# Redesigning a nanobody against a PIN-domain protein

The target is a predicted nucleic acid-binding protein from Pseudomonadota that contains a PIN domain.

Target sequence: MANKTGIDTNVLVRYLTQDDDVQAKIASNFLENLTLENQGFINNVVIVELIWVLSRHYQKPREYIAMILDEILCMPIFTFENKILLTEVLHIYKNSHADFSDILIRKINELNGCQQTVTFDKRAYKQAGMMALTSDFK

Starting nanobody, numbered sequentially along the chain: QVQLVEYGGGSVQAGGYLRLSCVASGSLFSLRTVGWYRQAPGKERELVASINFFGTTNYADSVKGRFTISRDNAKNTVYLQMNSLKPEDTAVYYCAAKGLFKKDYDYWGQGTQVTVSS

Here is the predicted structure of the unmutated complex.
Amino acid sequence: MANKTGIDTNVLVRYLTQDDDVQAKIASNFLENLTLENQGFINNVVIVELIWVLSRHYQKPREYIAMILDEILCMPIFTFENKILLTEVLHIYKNSHADFSDILIRKINELNGCQQTVTFDKRAYKQAGMMALTSDFK
Amino acid sequence: QVQLVEYGGGSVQAGGYLRLSCVASGSLFSLRTVGWYRQAPGKERELVASINFFGTTNYADSVKGRFTISRDNAKNTVYLQMNSLKPEDTAVYYCAAKGLFKKDYDYWGQGTQVTVSS
């Protein structure tokens, strides 16, 4: 039976950036010693936060972020809340201009029986399949 | 599979410069950490410089300030700019790569000779 350790965003960031010698070494040792029997668990909040950090703080381009997510999702040492959902969201992200979090919000809401997701955000209703919330909404 | 080929080796006088290139074939090279190793006759192979997929670099003390590693992911190429070359830099230089979350370098080039004359 496999054991799981939850992974916080900063562990991934320290590993990816290597910008703190002490913490990067600790993160590298931890992540590089994960196994099928001792897996890392990465929840949806961590995925979204990681993308935000890479995009906004480190200004990585969209394609680069998608490649990192592909690699993380394919690693057998990691488990997720819903890998199939994240894979689908990543596919949409690669083939659109929508923000990853907007796509994920919409897809989670659909899985929970919502017919639509409303928003004020123009990119979200133009790109991510959400619906514009206006004074006419019923 | 990733295949690595080194270019740019040769002979140069002490104080000179060379630029090595490591050209990769294969997918996802941009996600790999790339290292330059060197091996002089009768000595063990040593890491000279590395650059991870994020662009973070590390250097051996013996080359700090003289060598610069960089990468161009669009061209699947990693460079080693070697300035202020010394005879003790004479070695075969190898390019190596390892995957994200892996401990060991598992892809290696065939090497290119660098010779620095006094």

All structures and outcomes here are computed, and none has been tested in the laboratory.

## 1. L28Y/F54Y

With L28Y/F54Y, predicted affinity falls sharply from that of the starting design, which remains the running best. In the original binder, Leu28 of CDR1 only grazes the target's Glu71, while Phe54 of CDR2 lies against target Leu16, Thr17, Leu54, Tyr58 and Lys60. The mutant cannot be placed reliably, so its contacts are unknown. An added hydroxyl may suit the partly hydrophobic site around Phe54 poorly, but either substitution could be responsible.

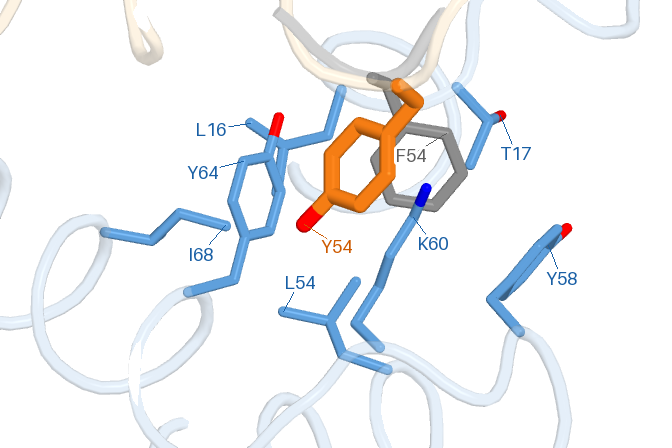
F54Y laid onto the earlier design's pose near target Leu16, Thr17, Leu54 and Tyr64, with the old side chain gray, the new one orange and target residues blue. Here and below, any dashes link polar atoms that lie close in one sampled model; the text follows the consensus of the predictions, so the two can differ.

## 2. N52H/T56S

The CDR2 pair N52H/T56S raises predicted affinity, and this mutant becomes the running best. The binder's Asn52 formed a hydrogen bond to the backbone of target Leu16. His52 bonds to the backbone of Tyr15 instead and rests against Leu16 and Gln18. At binder position 56, serine loses threonine's hydrogen bond to the target's Thr17 backbone and only brushes Gln18. Histidine's combination of a polar group and a flat ring may outweigh that loss, although the substitutions are not tested separately.

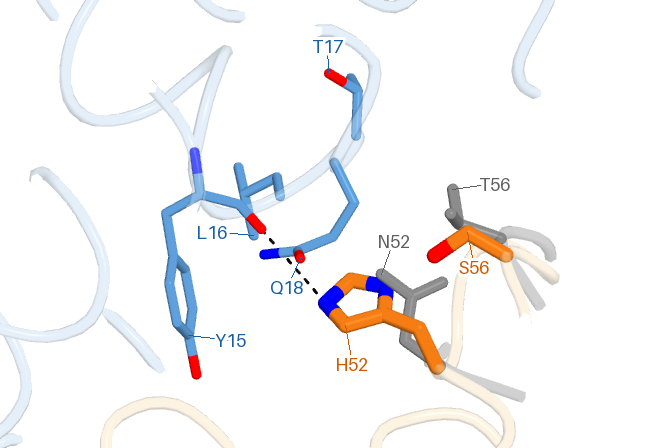
N52H/T56S beside target Tyr15, Leu16, Thr17 and Gln18.

## 3. L100I/F101M

L100I/F101M, in CDR3, gives a poorer predicted binder than the running best and is dropped. Ile100 retains leucine's contacts with target Tyr15 and Glu71 and adds Leu16 and Met75. The binder's Phe101 sits among target Tyr15, Leu31, Ile72, Met75 and Phe78; methionine keeps most of these neighbours but loses Ile72. A flexible chain may fill this hydrophobic pocket less well than a ring, despite the added contacts next door.

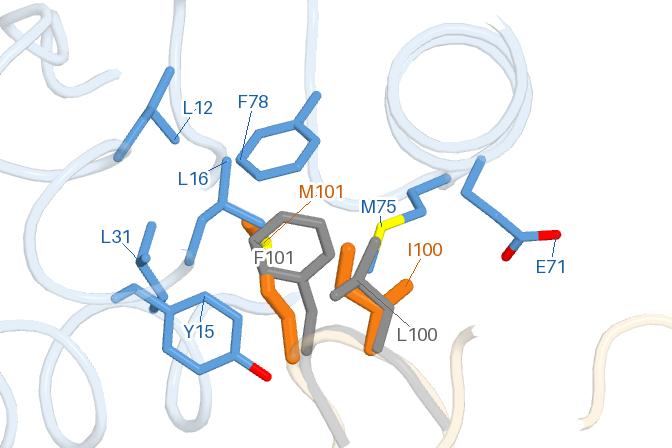
L100I/F101M among target Tyr15, Leu16, Leu31, Glu71, Met75 and Phe78.

## 4. G99F

Predicted affinity decreases with G99F, so the running best is unchanged. Gly99 in CDR3 lies just within reach of target Tyr15. The new phenylalanine finds no lasting partner, and the binder's neighbouring Leu100 loses its contact with Tyr15, although minor gains appear elsewhere. In this background the ring probably disturbs the loop without burying itself in return.

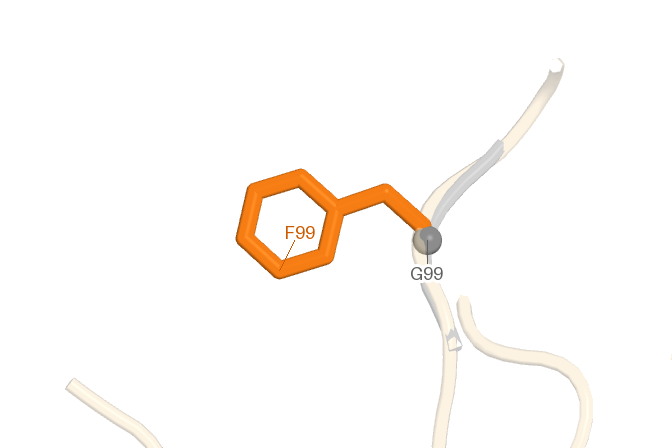
G99F, with no target residue close enough to be drawn.

## 5. S30V/K98Y

The modelled interaction becomes much weaker with S30V/K98Y, and neither substitution is kept. Ser30 in CDR1 has only marginal contact with target Tyr64 and Met67, whereas Lys98 in CDR3 forms a salt bridge with target Glu32. Tyrosine cannot supply that positive charge, which is a plausible cause. However, the mutant has no dependable binding pose, and valine may contribute too.

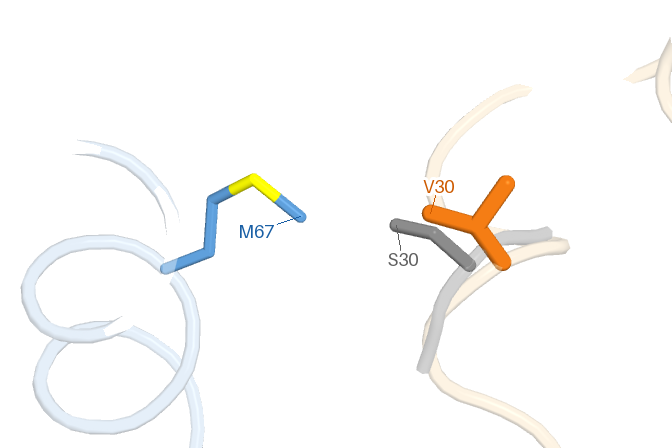
S30V laid onto the earlier design's pose, near target Met67.

## 6. F53I

F53I produces a large rise in predicted affinity and is carried into the new running best. Phe53 in CDR2 lay against target Leu16, with its backbone hydrogen-bonded to Tyr64. Isoleucine keeps the bond and gives up the side-chain contact. The gains come nearby: the binder's His52 now also touches target Tyr15 and bonds to the Leu16 backbone, and the backbone of binder Ser30 bonds to target Tyr64. The smaller, beta-branched residue seems to let its neighbours settle more closely onto the target.

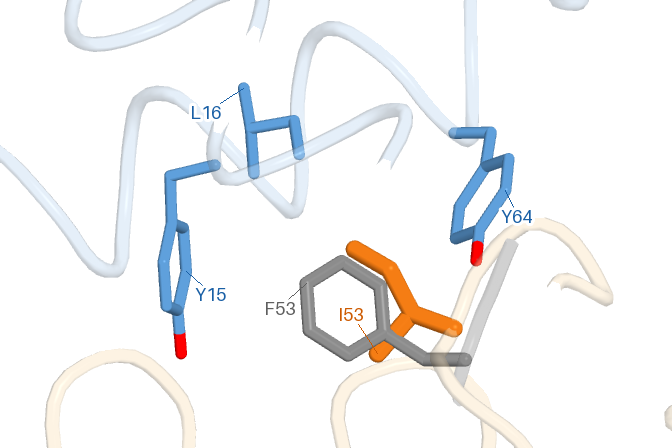
F53I near target Tyr15, Leu16 and Tyr64.

## 7. H52N/F54M

Against this running best, H52N/F54M is a much poorer predicted binder and is discarded. Returning binder position 52 to asparagine leaves only the hydrogen bond to the target's Leu16 backbone. Met54 still reaches target Leu16, Leu54 and Lys60 and picks up Tyr58, but loses Thr17, Tyr64 and Ile68. Binder residues 53 and 56 gain contacts, apparently too little to offset the removal of both rings.

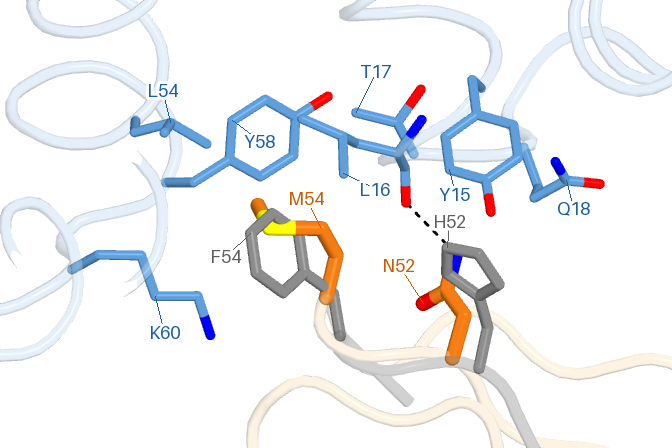
H52N/F54M beside target Tyr15, Leu16, Thr17, Gln18, Leu54, Tyr58 and Lys60.

## 8. F101Y/K102R

Predicted affinity drops steeply for F101Y/K102R, which is not retained. The binder's Phe101 is by now surrounded by target Leu12, Tyr15, Leu31, Ile72, Met75 and Phe78, while Lys102 merely skims Glu32 and Met75. No trustworthy pose emerges for the mutant. Since arginine preserves the charge at a peripheral position, the likelier problem is a tyrosine hydroxyl in a hydrophobic pocket, though this remains an inference.

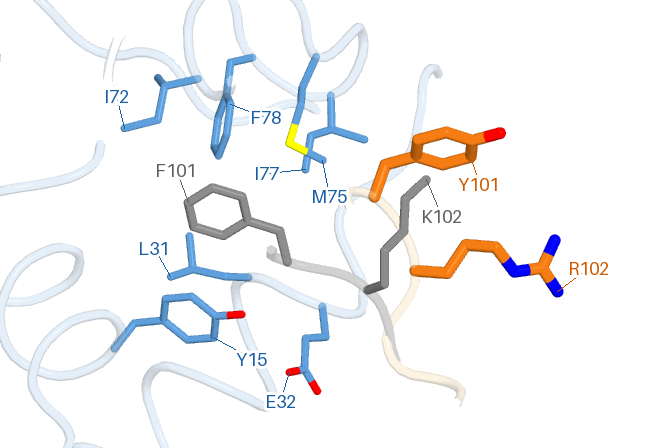
F101Y/K102R laid onto the earlier design's pose, near target Tyr15, Leu31, Glu32, Ile72, Met75 and Phe78.

## 9. I53L/F54Y

I53L/F54Y greatly weakens the modelled interaction, leaving the running best in place. Leu53 lacks the backbone hydrogen bond that Ile53 makes to target Tyr64. The binder's Tyr54 keeps much of phenylalanine's environment but loses target Leu54 and Ile68. Binder His52 also surrenders the contacts it gained with F53I. Branching at position 53 and a nonpolar ring at 54 may both help to seat CDR2, but this pair cannot separate their effects.

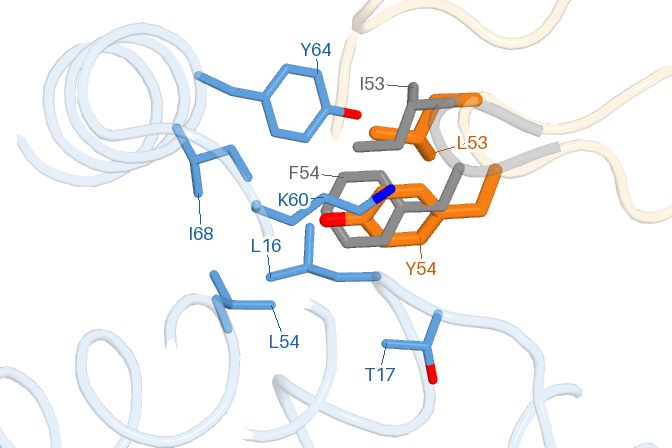
I53L/F54Y near target Leu16, Thr17, Leu54, Lys60, Tyr64 and Ile68.

## 10. F54R/F101K

With F54R/F101K, predicted affinity falls far below that of the running best, and the mutant is set aside. Its position on the target is too uncertain to assign contacts. Both binder phenylalanines occupied largely hydrophobic sites, where burying a charge is costly. Arginine at 54 would also lie close to the like charge of target Lys60.

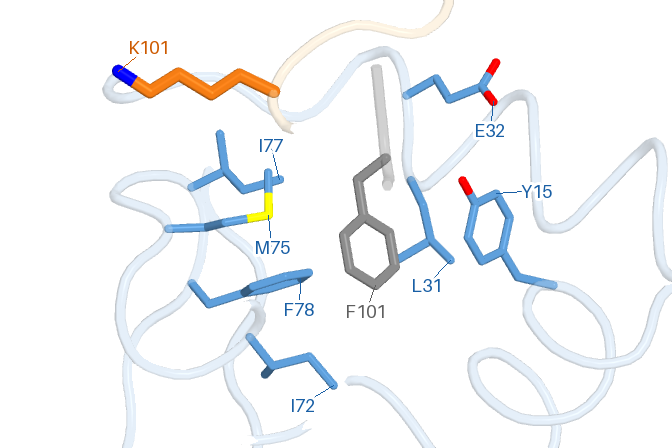
F101K laid onto the earlier design's pose, near target Tyr15, Leu31, Ile72, Met75 and Phe78.

## 11. K98N/K102H

K98N/K102H causes a large decrease in predicted affinity and is not carried forward. Asn98 has no persistent target contact, so the salt bridge to target Glu32 disappears. His102, like the lysine before it, only grazes Glu32 and Met75. Binder Leu31 and Leu100 also lose contact with target Ile68 and Glu71, respectively. As with S30V/K98Y, the result suggests that the charge at binder position 98 matters, although neither mutant isolates it.

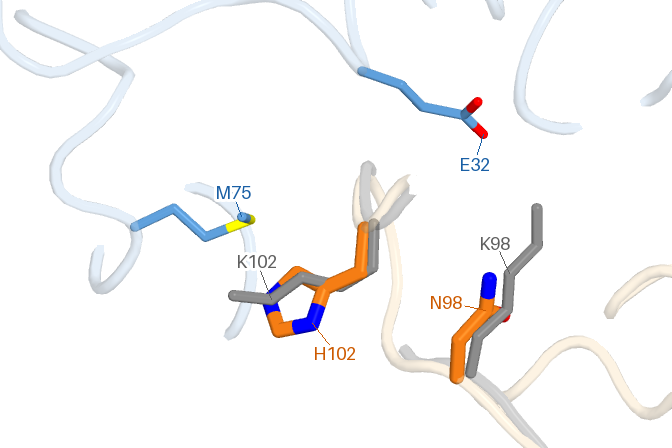
K98N/K102H near target Glu32 and Met75.

## 12. R32Y/G99F

Predicted affinity increases with R32Y/G99F, which becomes the running best. Neither arginine nor tyrosine at binder position 32, in CDR1, makes stable contact with the target. Phe99, however, now lies against target Glu71 and Met75, and binder Lys103 gains contact with target Glu32, while the binder's Leu31 and Leu100 each give up some contact.

G99F alone lowered predicted affinity in mutant 4, where the ring found no partner. Tyr32, the intervening F53I substitution, or both may help to position it now. The benefit therefore belongs to the pair in this background.

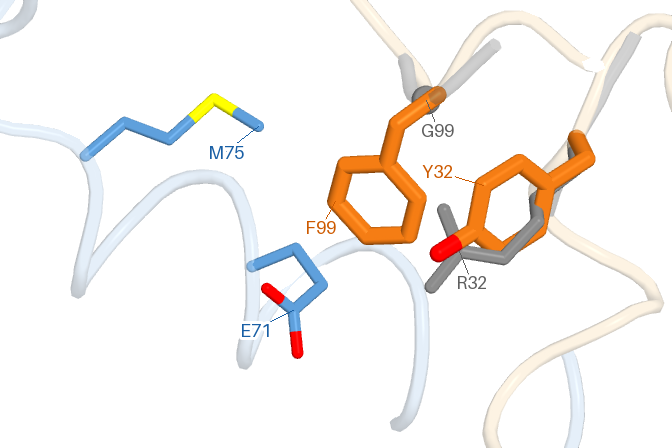
R32Y/G99F with target Glu71 and Met75.

## 13. L100M/F101W

L100M/F101W is a far poorer predicted binder, so the running best stands. The binder's Leu100 rested against target Tyr15, whereas methionine makes only glancing contacts with Tyr15, Leu16, Ile68 and Glu71. Trp101 keeps all of phenylalanine's partners and its backbone hydrogen bond, but binder Phe99 loses target Met75. The larger ring may crowd the loop, although the contacts alone do not explain so large a fall.

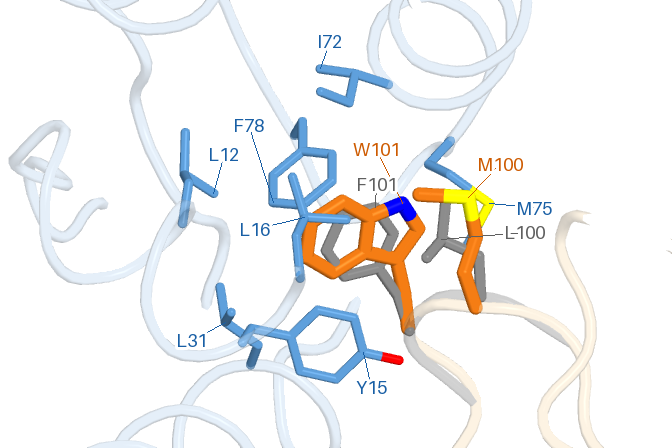
L100M/F101W among target Leu12, Tyr15, Leu16, Leu31, Ile72, Met75 and Phe78.

## 14. S30M/K102M

S30M/K102M leaves predicted affinity essentially unchanged and does not replace the running best. The binder's Met30 preserves serine's contact and backbone hydrogen bond with target Tyr64 and adds Met67. Met102 remains at the fringe, near target Glu32 and Met75, while binder Phe101 loses target Leu12. Both positions appear tolerant of methionine, unless opposing effects cancel.

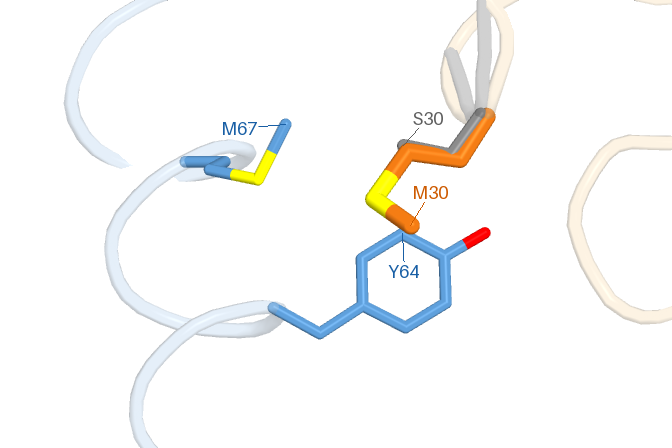
S30M beside target Tyr64 and Met67.

## 15. L31D/I53P

The modelled interaction is much weaker with L31D/I53P, and the running best is kept. The binder's Leu31 spans target Tyr64, Met67 and Glu71; aspartate retains only Met67 and may be repelled by Glu71. Pro53 loses the backbone hydrogen bond to target Tyr64, consistent with proline's constrained backbone and lack of an amide hydrogen. Binder residues 30, 52 and 101 also shed contacts, suggesting a disturbance across all the CDRs.

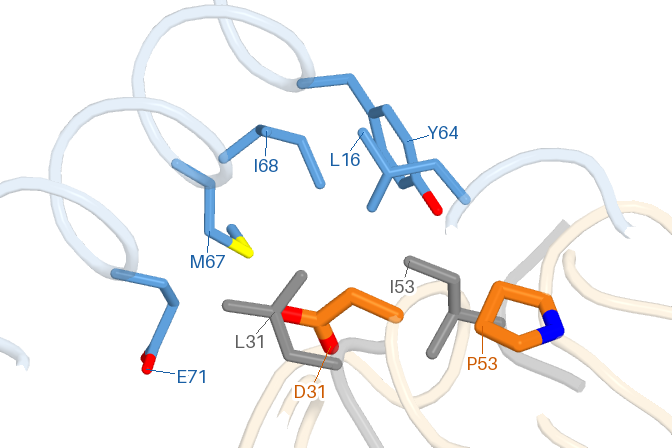
L31D/I53P near target Leu16, Tyr64, Met67, Ile68 and Glu71.

## The final design

The best design overall is mutant 12, which carries R32Y/N52H/F53I/T56S/G99F. Its predicted affinity is far higher than that of the starting nanobody, and its interface is modelled with confidence.

Final sequence: QVQLVEYGGGSVQAGGYLRLSCVASGSLFSLYTVGWYRQAPGKERELVASIHIFGSTNYADSVKGRFTISRDNAKNTVYLQMNSLKPEDTAVYYCAAKFLFKKDYDYWGQGTQVTVSS

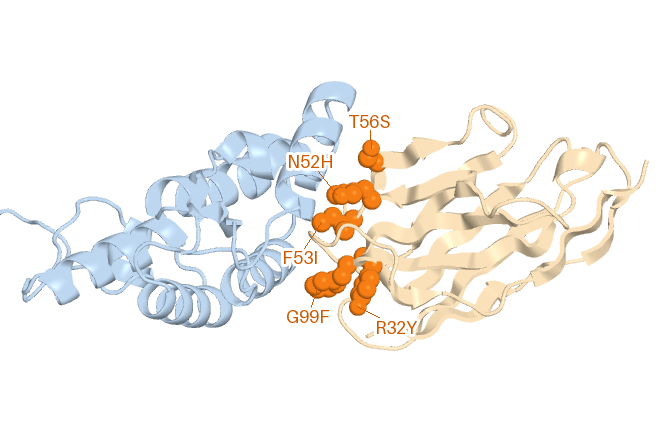
The final complex, with the target pale blue, the binder pale orange and side chains that differ from the start shown as orange spheres.

## What this target wants from a binder

The predictions favor two phenylalanine anchors. Binder Phe54 covers the target patch around Leu16, Leu54, Tyr64 and Ile68, and Phe101 fills the pocket formed by target Leu12, Tyr15, Leu31, Ile72, Met75 and Phe78. Every mutant that replaces either is a poorer predicted binder, though each also carries a second substitution.

Around these anchors, the favored binder has histidine at 52 to bond with the target's Tyr15 and Leu16 backbone, alongside serine at 56. It has isoleucine at 53, the clearest single improvement, and lysine at 98 to pair with target Glu32. Leucines at 31 and 100 supply hydrophobic contact with target Met67 and Tyr15, respectively. Phenylalanine at 99 is favored only in the background containing Tyr32 and Ile53, while positions 30 and 102 appear to allow some variation.

The predictions argue against hydroxyls, charges or changes of size at the anchors, removal of the positive charge at binder position 98, an acidic residue at 31, and leucine, proline or a return to phenylalanine at 53.